Biochemist: The target is a HEAT repeat domain-containing protein from Zetaproteobacteria, possibly just one domain of it, and the binder is a nanobody.

Target sequence: MKRLPGALMTDDDSQSSHAGFLLTVLADKDEDACLRENAAVYLGHMDDPMILAALICLASDADQYDRLLERCGNAIAETWDRNRDFDIRPVIDQVTEPAREAIRGWLNSK

Starting nanobody: QVQLVESGGGLVQPGRSLRLSCAASGYISDSELMAWYRQAPGKQRELVASILGPGRTFYADSVKGRFTISRDNGKNTVYLQMNSLKPEDTAVYYCNVFGTDYWGQGTQVTVSS

Co-folded model of the target and the binder:
């Protein structure tokens, strides 16, 4: 087993707590931008409904800067593409324009 | 491709300490999420600790307060200081750049009377 993301590689309680840790970094407006942006990328590699909900919430927050919103959009699209277990169209309508453009970019590259 | 080499494992009595090292063959930015995992026989590999940036750290509940993850600026190395070791900590320990296929051979930690 080589790749980490996925249900077979995770301890259920530790991964939920780890997701929470990354979400805290992502949500911290005082944190270094590179760390916040990388947290969004890492969260996009994890399969957890709570992660997806939080990413959509942040991607819908117009007070966040464009680069972070783009990373959140990419993470949402990557999660959708891996699981195909929800309708992405309402999400595209809900999120901010930078996140929307990132999602559309993913869909068009497919 | 980054190569990761774990070291510092061994056989120790309960209550003792060990320090694990993870040396990377290439540059790893401190913006990368570095993690320690462990796998006991017959169990799934589990996350033990991770470090993001200069000081954002995470610990699994089972090791919180006993283990400390750190990184050495300039030496491209991540450490796991393991104090107050218990038999339940017996496992092969691996370091990994989170979300990647880059795994080493691991280092065995055995805590036994």
């Amino acid at each position: 087993m080589k790749r980490l993301p996925g249900a077979l590689m995770t301890d259920d309680d530790s991964q939920s707590s780890h997701a929470g840790f990354l979400l805290t970094v992502l949500a911290d407006k005082d944190e270094d931008a590179c760390l916040r942006e990388n947290a969004a990328v890492y969260l996009g590699h994890m399969d957890d409904p709570m992660i997806l909900a939080a990413l959509i919430c942040l991607a819908s927050d117009a007070d966040q800067y464009d680069r972070l919103l783009e990373r959140c959009g990419n993470a949402i699209a990557e999660t959708w593409d891996r699981n195909r277990d929800f309708d992405i169209r309402p999400v595209i309508d809900q999120v901010t324009e930078p996140a929307r453009e990132a999602i559309r970019g993913w869909l068009n590259s497919k | 491709q980054v190569q990761l080499v774990e070291s510092g494992g061994g056989l120790v009595q309960p209550g003792r300490s060990l320090r694990l090292s993870c040396a990377a063959s290439g540059y790893i930015s401190d913006s990368e999420l570095m993690a320690w995992y462990r796998q006991a026989p017959g169990k799934q590999r589990e996350l033990v600790a991770s470090i993001l940036g200069p000081g954002r750290t995470f610990y699994a509940d089972s090791v919180k307060g006993r283990f400390t993850i750190s990184r050495d600026n300039g030496k491209n190395t991540v450490y796991l200081q393991m104090n107050s070791l218990k038999p339940e900590d017996t496992a092969v320990y691996y370091c990994n750049v989170f979300g990647t296929d880059y795994w080493g051979q691991g280092t065995q930690v055995t805590v036994s009377s």

Where is the site?

Structural biologist: It is a mostly helical surface, including the target's H18, F21, L22, V25, L35, N38 and Y42, with an acidic loop carrying D28 and E31. Numbering is sequential along each chain, not by an antibody scheme. Every structure and binding verdict here comes from prediction, not measurement.

Biochemist: Call the best design so far the template. The first trial is L52F/G55R, in CDR2. What happens?

Structural biologist: L52 lies against the target's V25 and L35, while G55 has no lasting contact. The variant is more likely to bind, by the model, and becomes the template. F52 keeps leucine's partners and adds the target's F21, L22, N38, A39 and Y42, while R55 finds no regular partner. The larger ring plausibly fills this hydrophobic patch better, though the mutations are not tested apart.

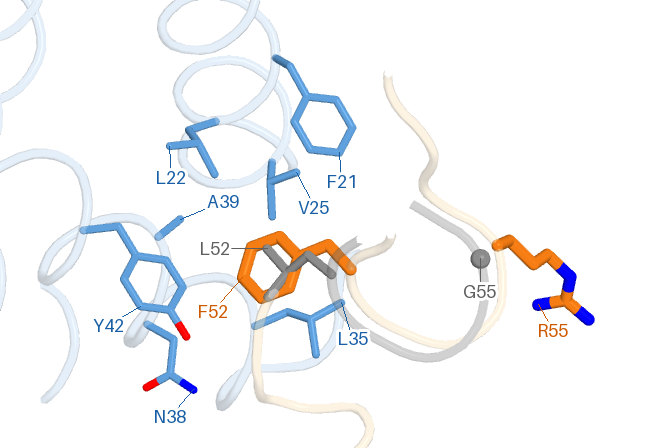
L52F/G55R near target F21, L22, V25, L35 and Y42, with old side chains gray, new ones orange and target residues blue. In every panel, a dashed line is a polar contact in that particular model; only those that persist from model to model count as bonds in the text.

Biochemist: What about S31V/L33W, in CDR1?

Structural biologist: The backbone of S31 hydrogen-bonds to target N38. L33 touches target L22 and Y42, and its backbone bonds to that tyrosine. The model finds this pair far less likely to bind and cannot place the nanobody reliably. Tryptophan may be too bulky here, but valine could share the blame.

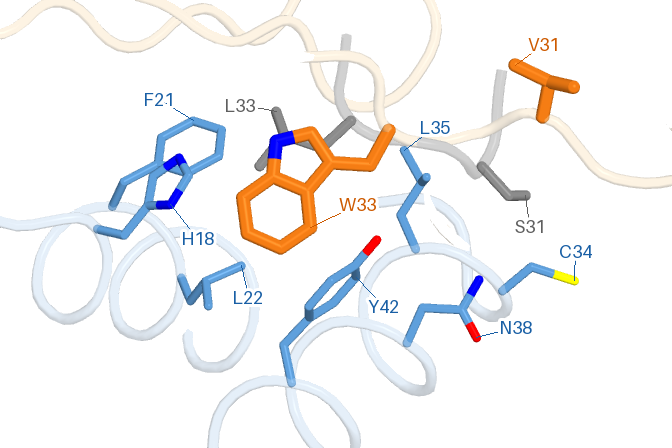
S31V/L33W with target L22, N38 and Y42.

Biochemist: And T100S, in CDR3?

Structural biologist: T100 has no consistent partner on the target. Predicted binding is about as likely as before, so the template stays. Serine also makes no lasting contact, although binder S31 now meets target C34. A methyl group that does not engage the target probably matters little.

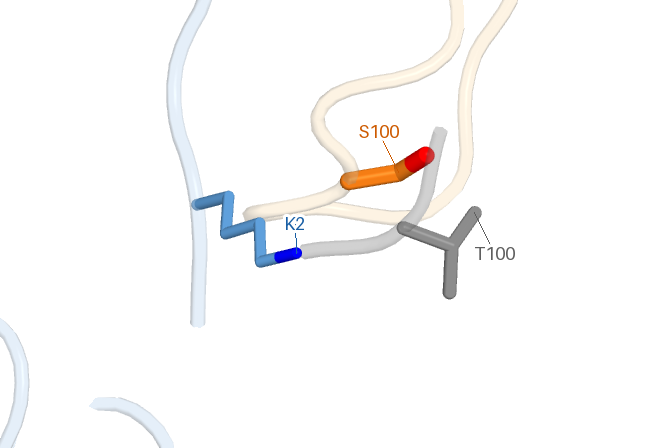
T100S with target K2.

Biochemist: What does F58T do in CDR2?

Structural biologist: F58 rests across the target's S17, H18 and F21. With threonine, the design is far less likely to bind, by the model. T58 reaches only F21, and the nanobody moves, bringing its L33 against target H18 and F21 and its D101 into a salt bridge with target R3. These gains apparently cannot replace the ring's broad coverage of the helix.

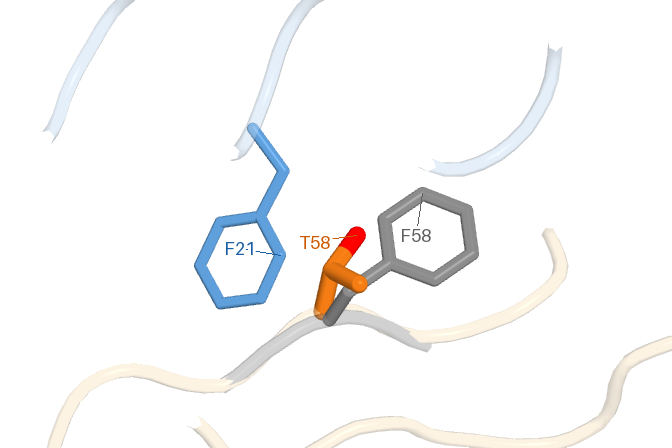
F58T beside target F21, with the old binder laid onto the new pose.

Biochemist: How does E32D/G53T/F58N fare?

Structural biologist: E32 grazes target N38 and Y42, G53 grazes target L35, and F58 covers target S17, H18 and F21. The combination is predicted less likely to bind. D32 and T53 remain marginal, while N58 hydrogen-bonds to S17 and keeps F21 but loses H18. The binder repositions, and its F52 leaves target A39. Losing the ring is the likeliest cause, given F58T.

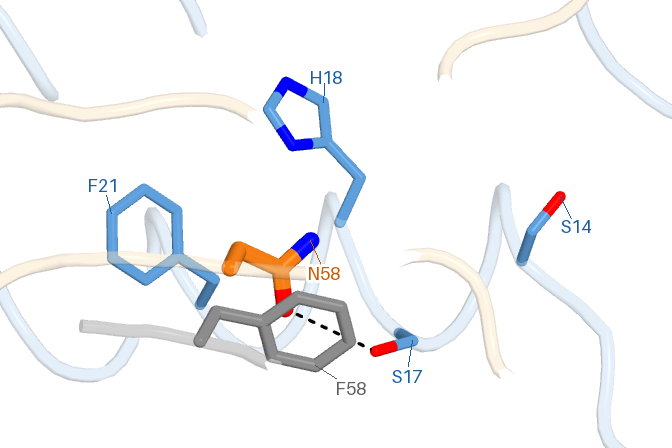
F58N with target S14, S17, H18 and F21.

Biochemist: Next is F52Y/R56I, both in CDR2.

Structural biologist: F52 occupies the hydrophobic patch. R56 lies along target F21 and V25 and forms salt bridges with target D28 and E31. Binding becomes far less likely in the model, and no dependable arrangement emerges. Isoleucine cannot pair with the acidic loop, and tyrosine may bury an unsatisfied hydroxyl; either could be responsible.

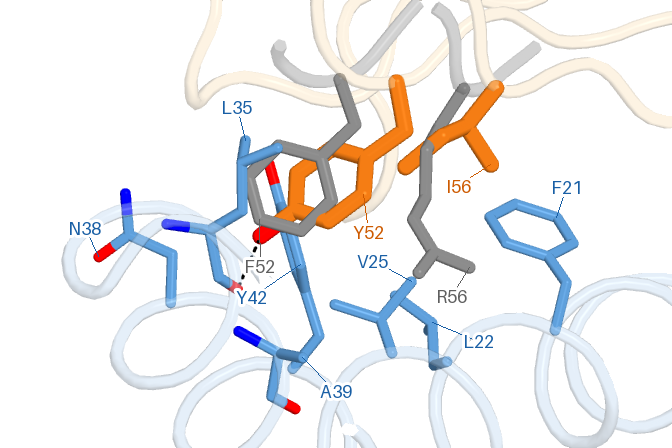
F52Y/R56I with target F21, L22, V25 and L35.

Biochemist: What about S31F/F98W, spanning CDR1 and CDR3?

Structural biologist: S31 has its backbone bond to target N38, and F98 touches target H18 and Y42. By the model, this variant is much less likely to bind. F31 keeps the bond and adds target D32, C34 and L35. W98 hydrogen-bonds to target S14 and H18 and adds Q15 and M46 as neighbors. However, the nanobody resettles, and its F58 loses target H18. The extra bulk may gain local contacts at the expense of the overall fit.

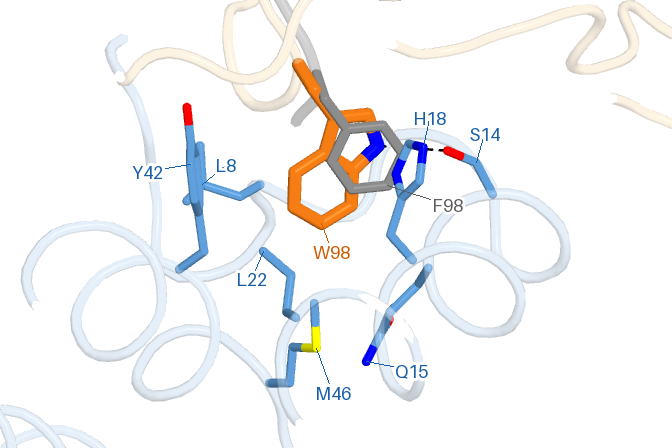
F98W among target S14, Q15, H18, Y42 and M46, with the old binder laid onto the new pose.

Biochemist: And S50P alone?

Structural biologist: S50, in CDR2, hydrogen-bonds to target H18. Proline leaves the design far less likely to bind, according to the model, with no trustworthy placement. It removes both the hydroxyl and the backbone NH, so it could break that bond and distort the binder's strand.

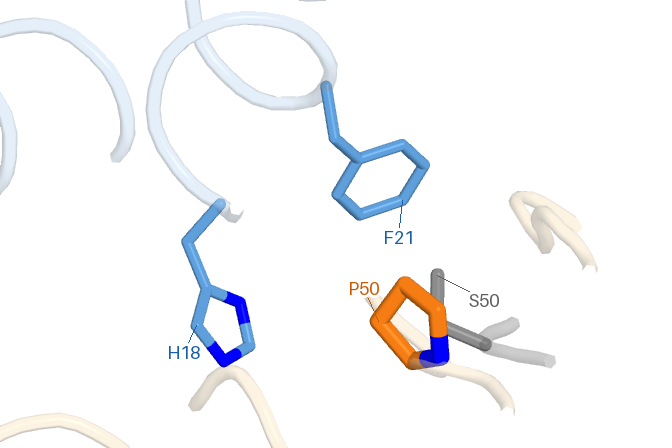
S50P with target H18 and F21.

Biochemist: What does G53T do by itself?

Structural biologist: G53, in CDR2, only brushes target L35. The model rates the threonine version more likely to bind, and it becomes the template. T53 still just brushes L35, while binder S31 gains target C34 and binder F52 loses target N38 and A39. These contacts do not explain the gain. Still, the earlier combination with F58N evidently hid a useful mutation.

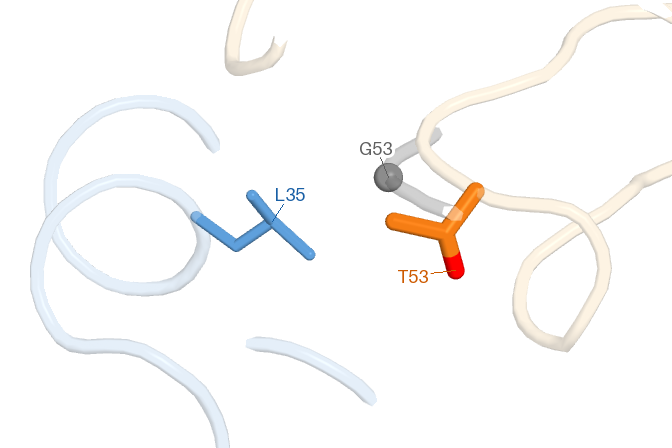
G53T beside target L35.

Biochemist: From that template, how does S50G/F58P do?

Structural biologist: Both old residues engage target H18, and F58 also covers target S17 and F21. Predicted binding is far less likely, and the model settles on no clear complex. Removing the hydroxyl and ring probably undoes the hold on this helix, though glycine and proline could also disturb the backbone.

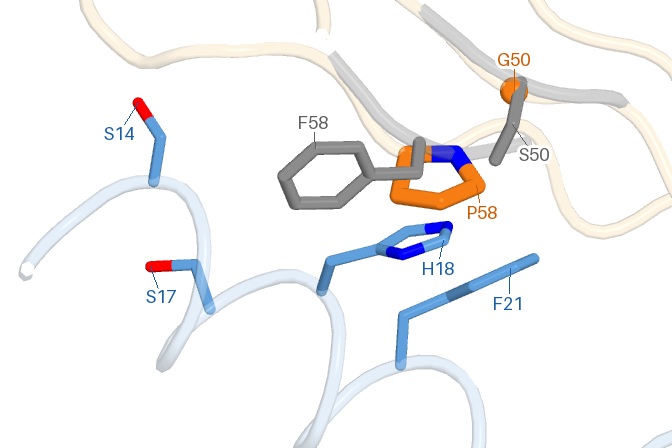
S50G/F58P near target S17, H18 and F21, with the variant laid onto the earlier design's pose.

Biochemist: And S31T/F58V?

Structural biologist: S31 now touches target C34 besides bonding to N38, and F58 has its usual partners. This design is far less likely to bind, by the model. Yet T31 adds target L35 and further hydrogen bonding to N38, and V58 still reaches target S17, H18 and F21 as the nanobody moves. The contacts alone do not explain it; perhaps valine meets the same residues over less surface.

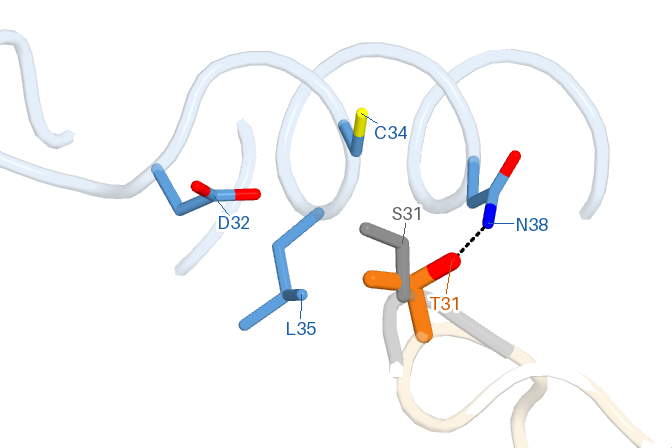
S31T with target D32, C34, L35 and N38.

Biochemist: What comes of S31N/T57G?

Structural biologist: S31 meets target C34 and N38, while T57, in CDR2, skims target F21. The model makes this pair less likely to bind. N31 keeps serine's contacts and adds target L35, and G57 still skims F21. No lost contact accounts for the decline, though glycine might loosen CDR2.

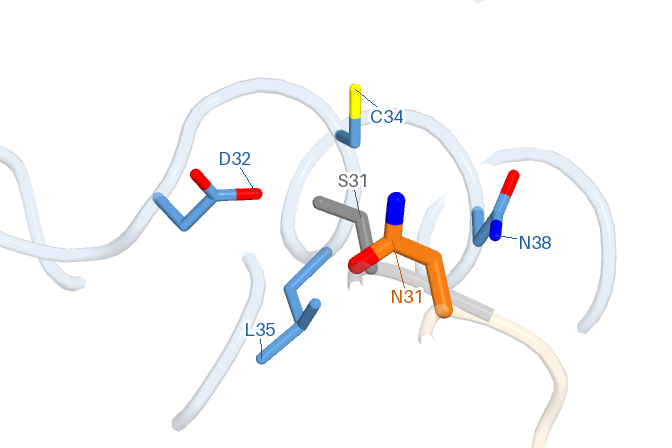
S31N with target D32, C34, L35 and N38.

Biochemist: Then S50T/F52M/F58Q, all in CDR2?

Structural biologist: S50 bonds to target H18, F52 spans target F21, L22, V25, L35 and Y42, and F58 covers target S17, H18 and F21. The result is far less likely to bind in the prediction. T50 keeps its bond, but M52 retains only F21, and Q58 touches F21 and bonds to the backbone of S17. The nanobody also sits differently. Flexible chains seem poor substitutes for the rings, although no mutation is isolated here.

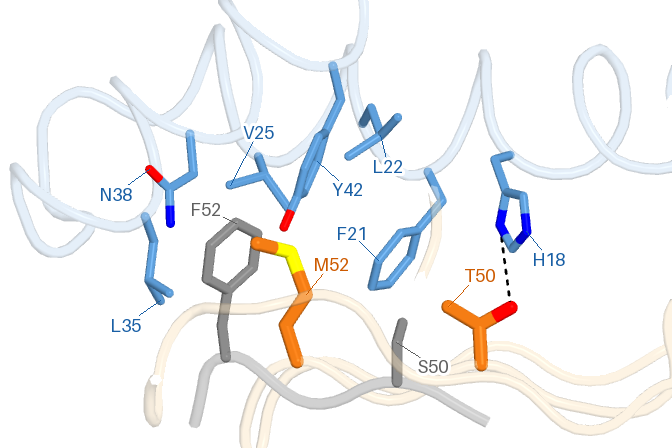
S50T/F52M with target H18, F21, L22, V25 and L35.

Biochemist: What about E32D/G99P/T100S?

Structural biologist: In this template E32 hydrogen-bonds to target Y42, while G99 and T100 have no persistent partners. By the model, the variant is more likely to bind, and all three mutations enter the template. Binder D32 only grazes target N38, P99 rests against it, and S100 stays free. Binder F98 leaves target H18 and gains V41, and binder F52 trades target Y42 for N38. Target Y42 now hydrogen-bonds to the binder's framework Y37 instead of its L33 backbone. Proline may stiffen CDR3 in a useful shape, but its share of the gain is unknown.

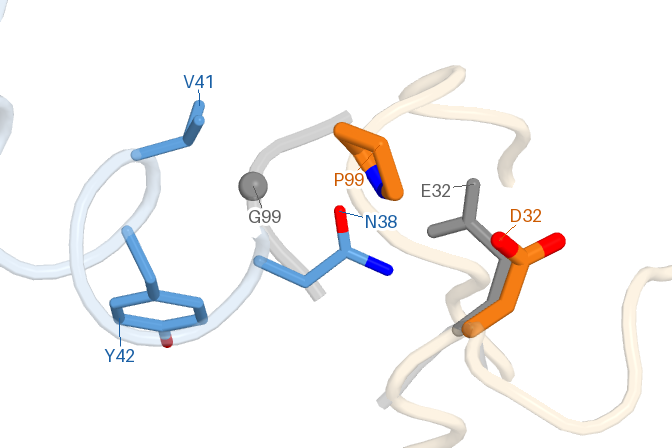
E32D/G99P with target N38, V41 and Y42.

Biochemist: How does D32E/L33Y/F52Y compare?

Structural biologist: Binder D32 lightly meets target N38, L33 touches target Y42, and F52 fills the hydrophobic patch. Binding is far less likely, by the model, and the nanobody's position is unresolved. Crowding at 33 or a buried hydroxyl at 52 would fit the earlier trials containing L33W and F52Y, but neither is tested alone.

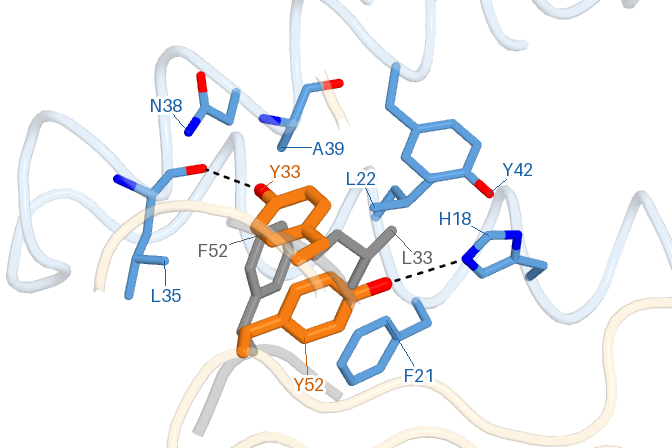
L33Y/F52Y with target F21, L22, L35, N38 and Y42.

Biochemist: And S50I/F58I?

Structural biologist: S50 still bonds to target H18, and F58 still spans target S17, H18 and F21. The model judges the pair far less likely to bind and gives no reliable complex. Isoleucine offers neither a hydroxyl nor a flat ring, suggesting that hydrophobicity alone is not enough around H18.

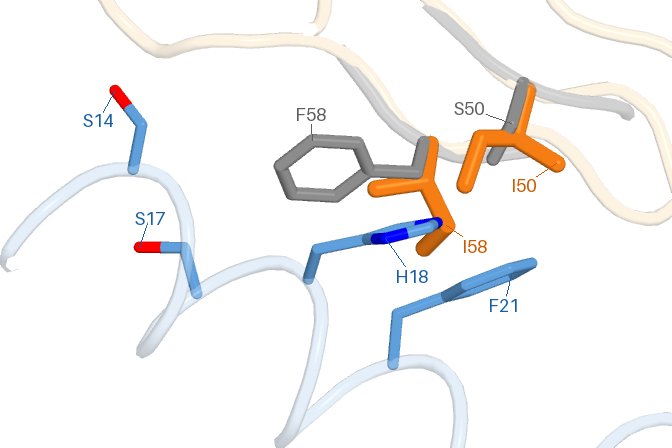
S50I/F58I near target S17, H18 and F21, with the variant laid onto the earlier design's pose.

Biochemist: What does F98E do?

Structural biologist: F98 lies against the target's V41, Y42 and H45. With glutamate, the design is predicted less likely to bind, so the template stands. E98 keeps only Y42, while binder P99 picks up target V41 and binder F52 swaps target N38 for A39. A charged, flexible chain probably covers this largely nonpolar surface less well than a ring.

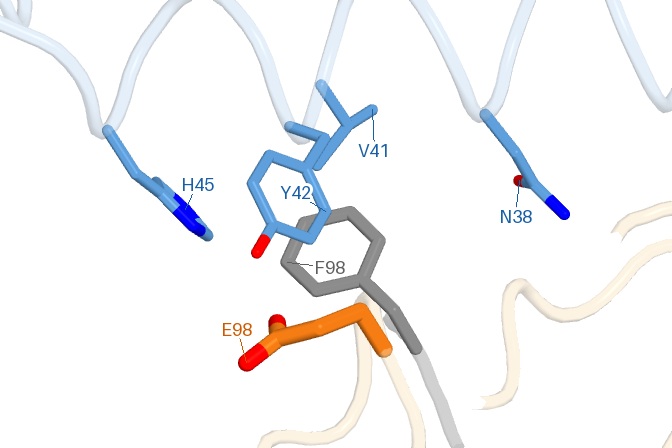
F98E with target N38, V41, Y42 and H45.

Biochemist: Which design is best overall?

Structural biologist: The one carrying E32D/L52F/G53T/G55R/G99P/T100S. By the model, it is far more likely to bind than the starting nanobody, and its interface is confidently predicted.

Final nanobody: QVQLVESGGGLVQPGRSLRLSCAASGYISDSDLMAWYRQAPGKQRELVASIFTPRRTFYADSVKGRFTISRDNGKNTVYLQMNSLKPEDTAVYYCNVFPSDYWGQGTQVTVSS

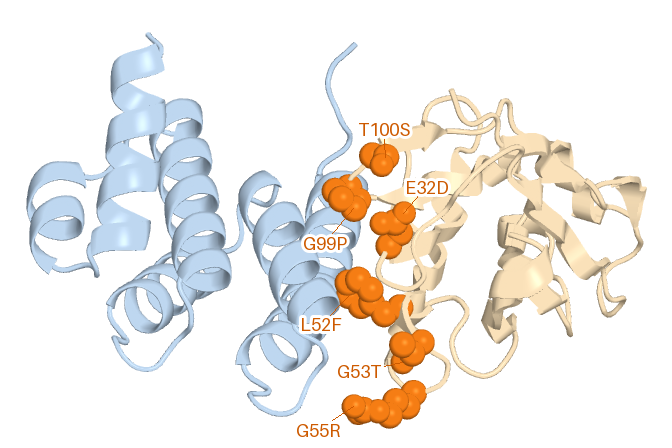
The whole final complex, with the target pale blue, the binder pale orange and side chains that differ from the start as orange spheres.

Biochemist: So what does this target want from a binder?

Structural biologist: The predictions favor phenylalanines laid against its helices: binder F52 in the patch around target F21, L22, V25 and L35, binder F58 across target S17, H18 and F21, and binder F98 against target V41, Y42 and H45. They also favor a small hydrogen-bonding serine at binder position 50, facing target H18, and threonine over glycine at 53.

The preferred design meets the acidic loop with arginines, R56 pairing with target D28 and E31, and R55 with E31. Its L33 and Y37 hold target Y42, while its P99 and the backbone of its S31 meet target N38. The separate worth of these contacts is untested.

The predictions disfavor giving up the ring at binder position 58, proline at 50 and glutamate at 98. On weaker evidence, from combinations only, they also disfavor large aromatics at 33, tyrosine or methionine at 52, larger residues at 31, tryptophan at 98 and losing R56. Extra contacts at the edges do not appear to make up for disturbing the aromatic core.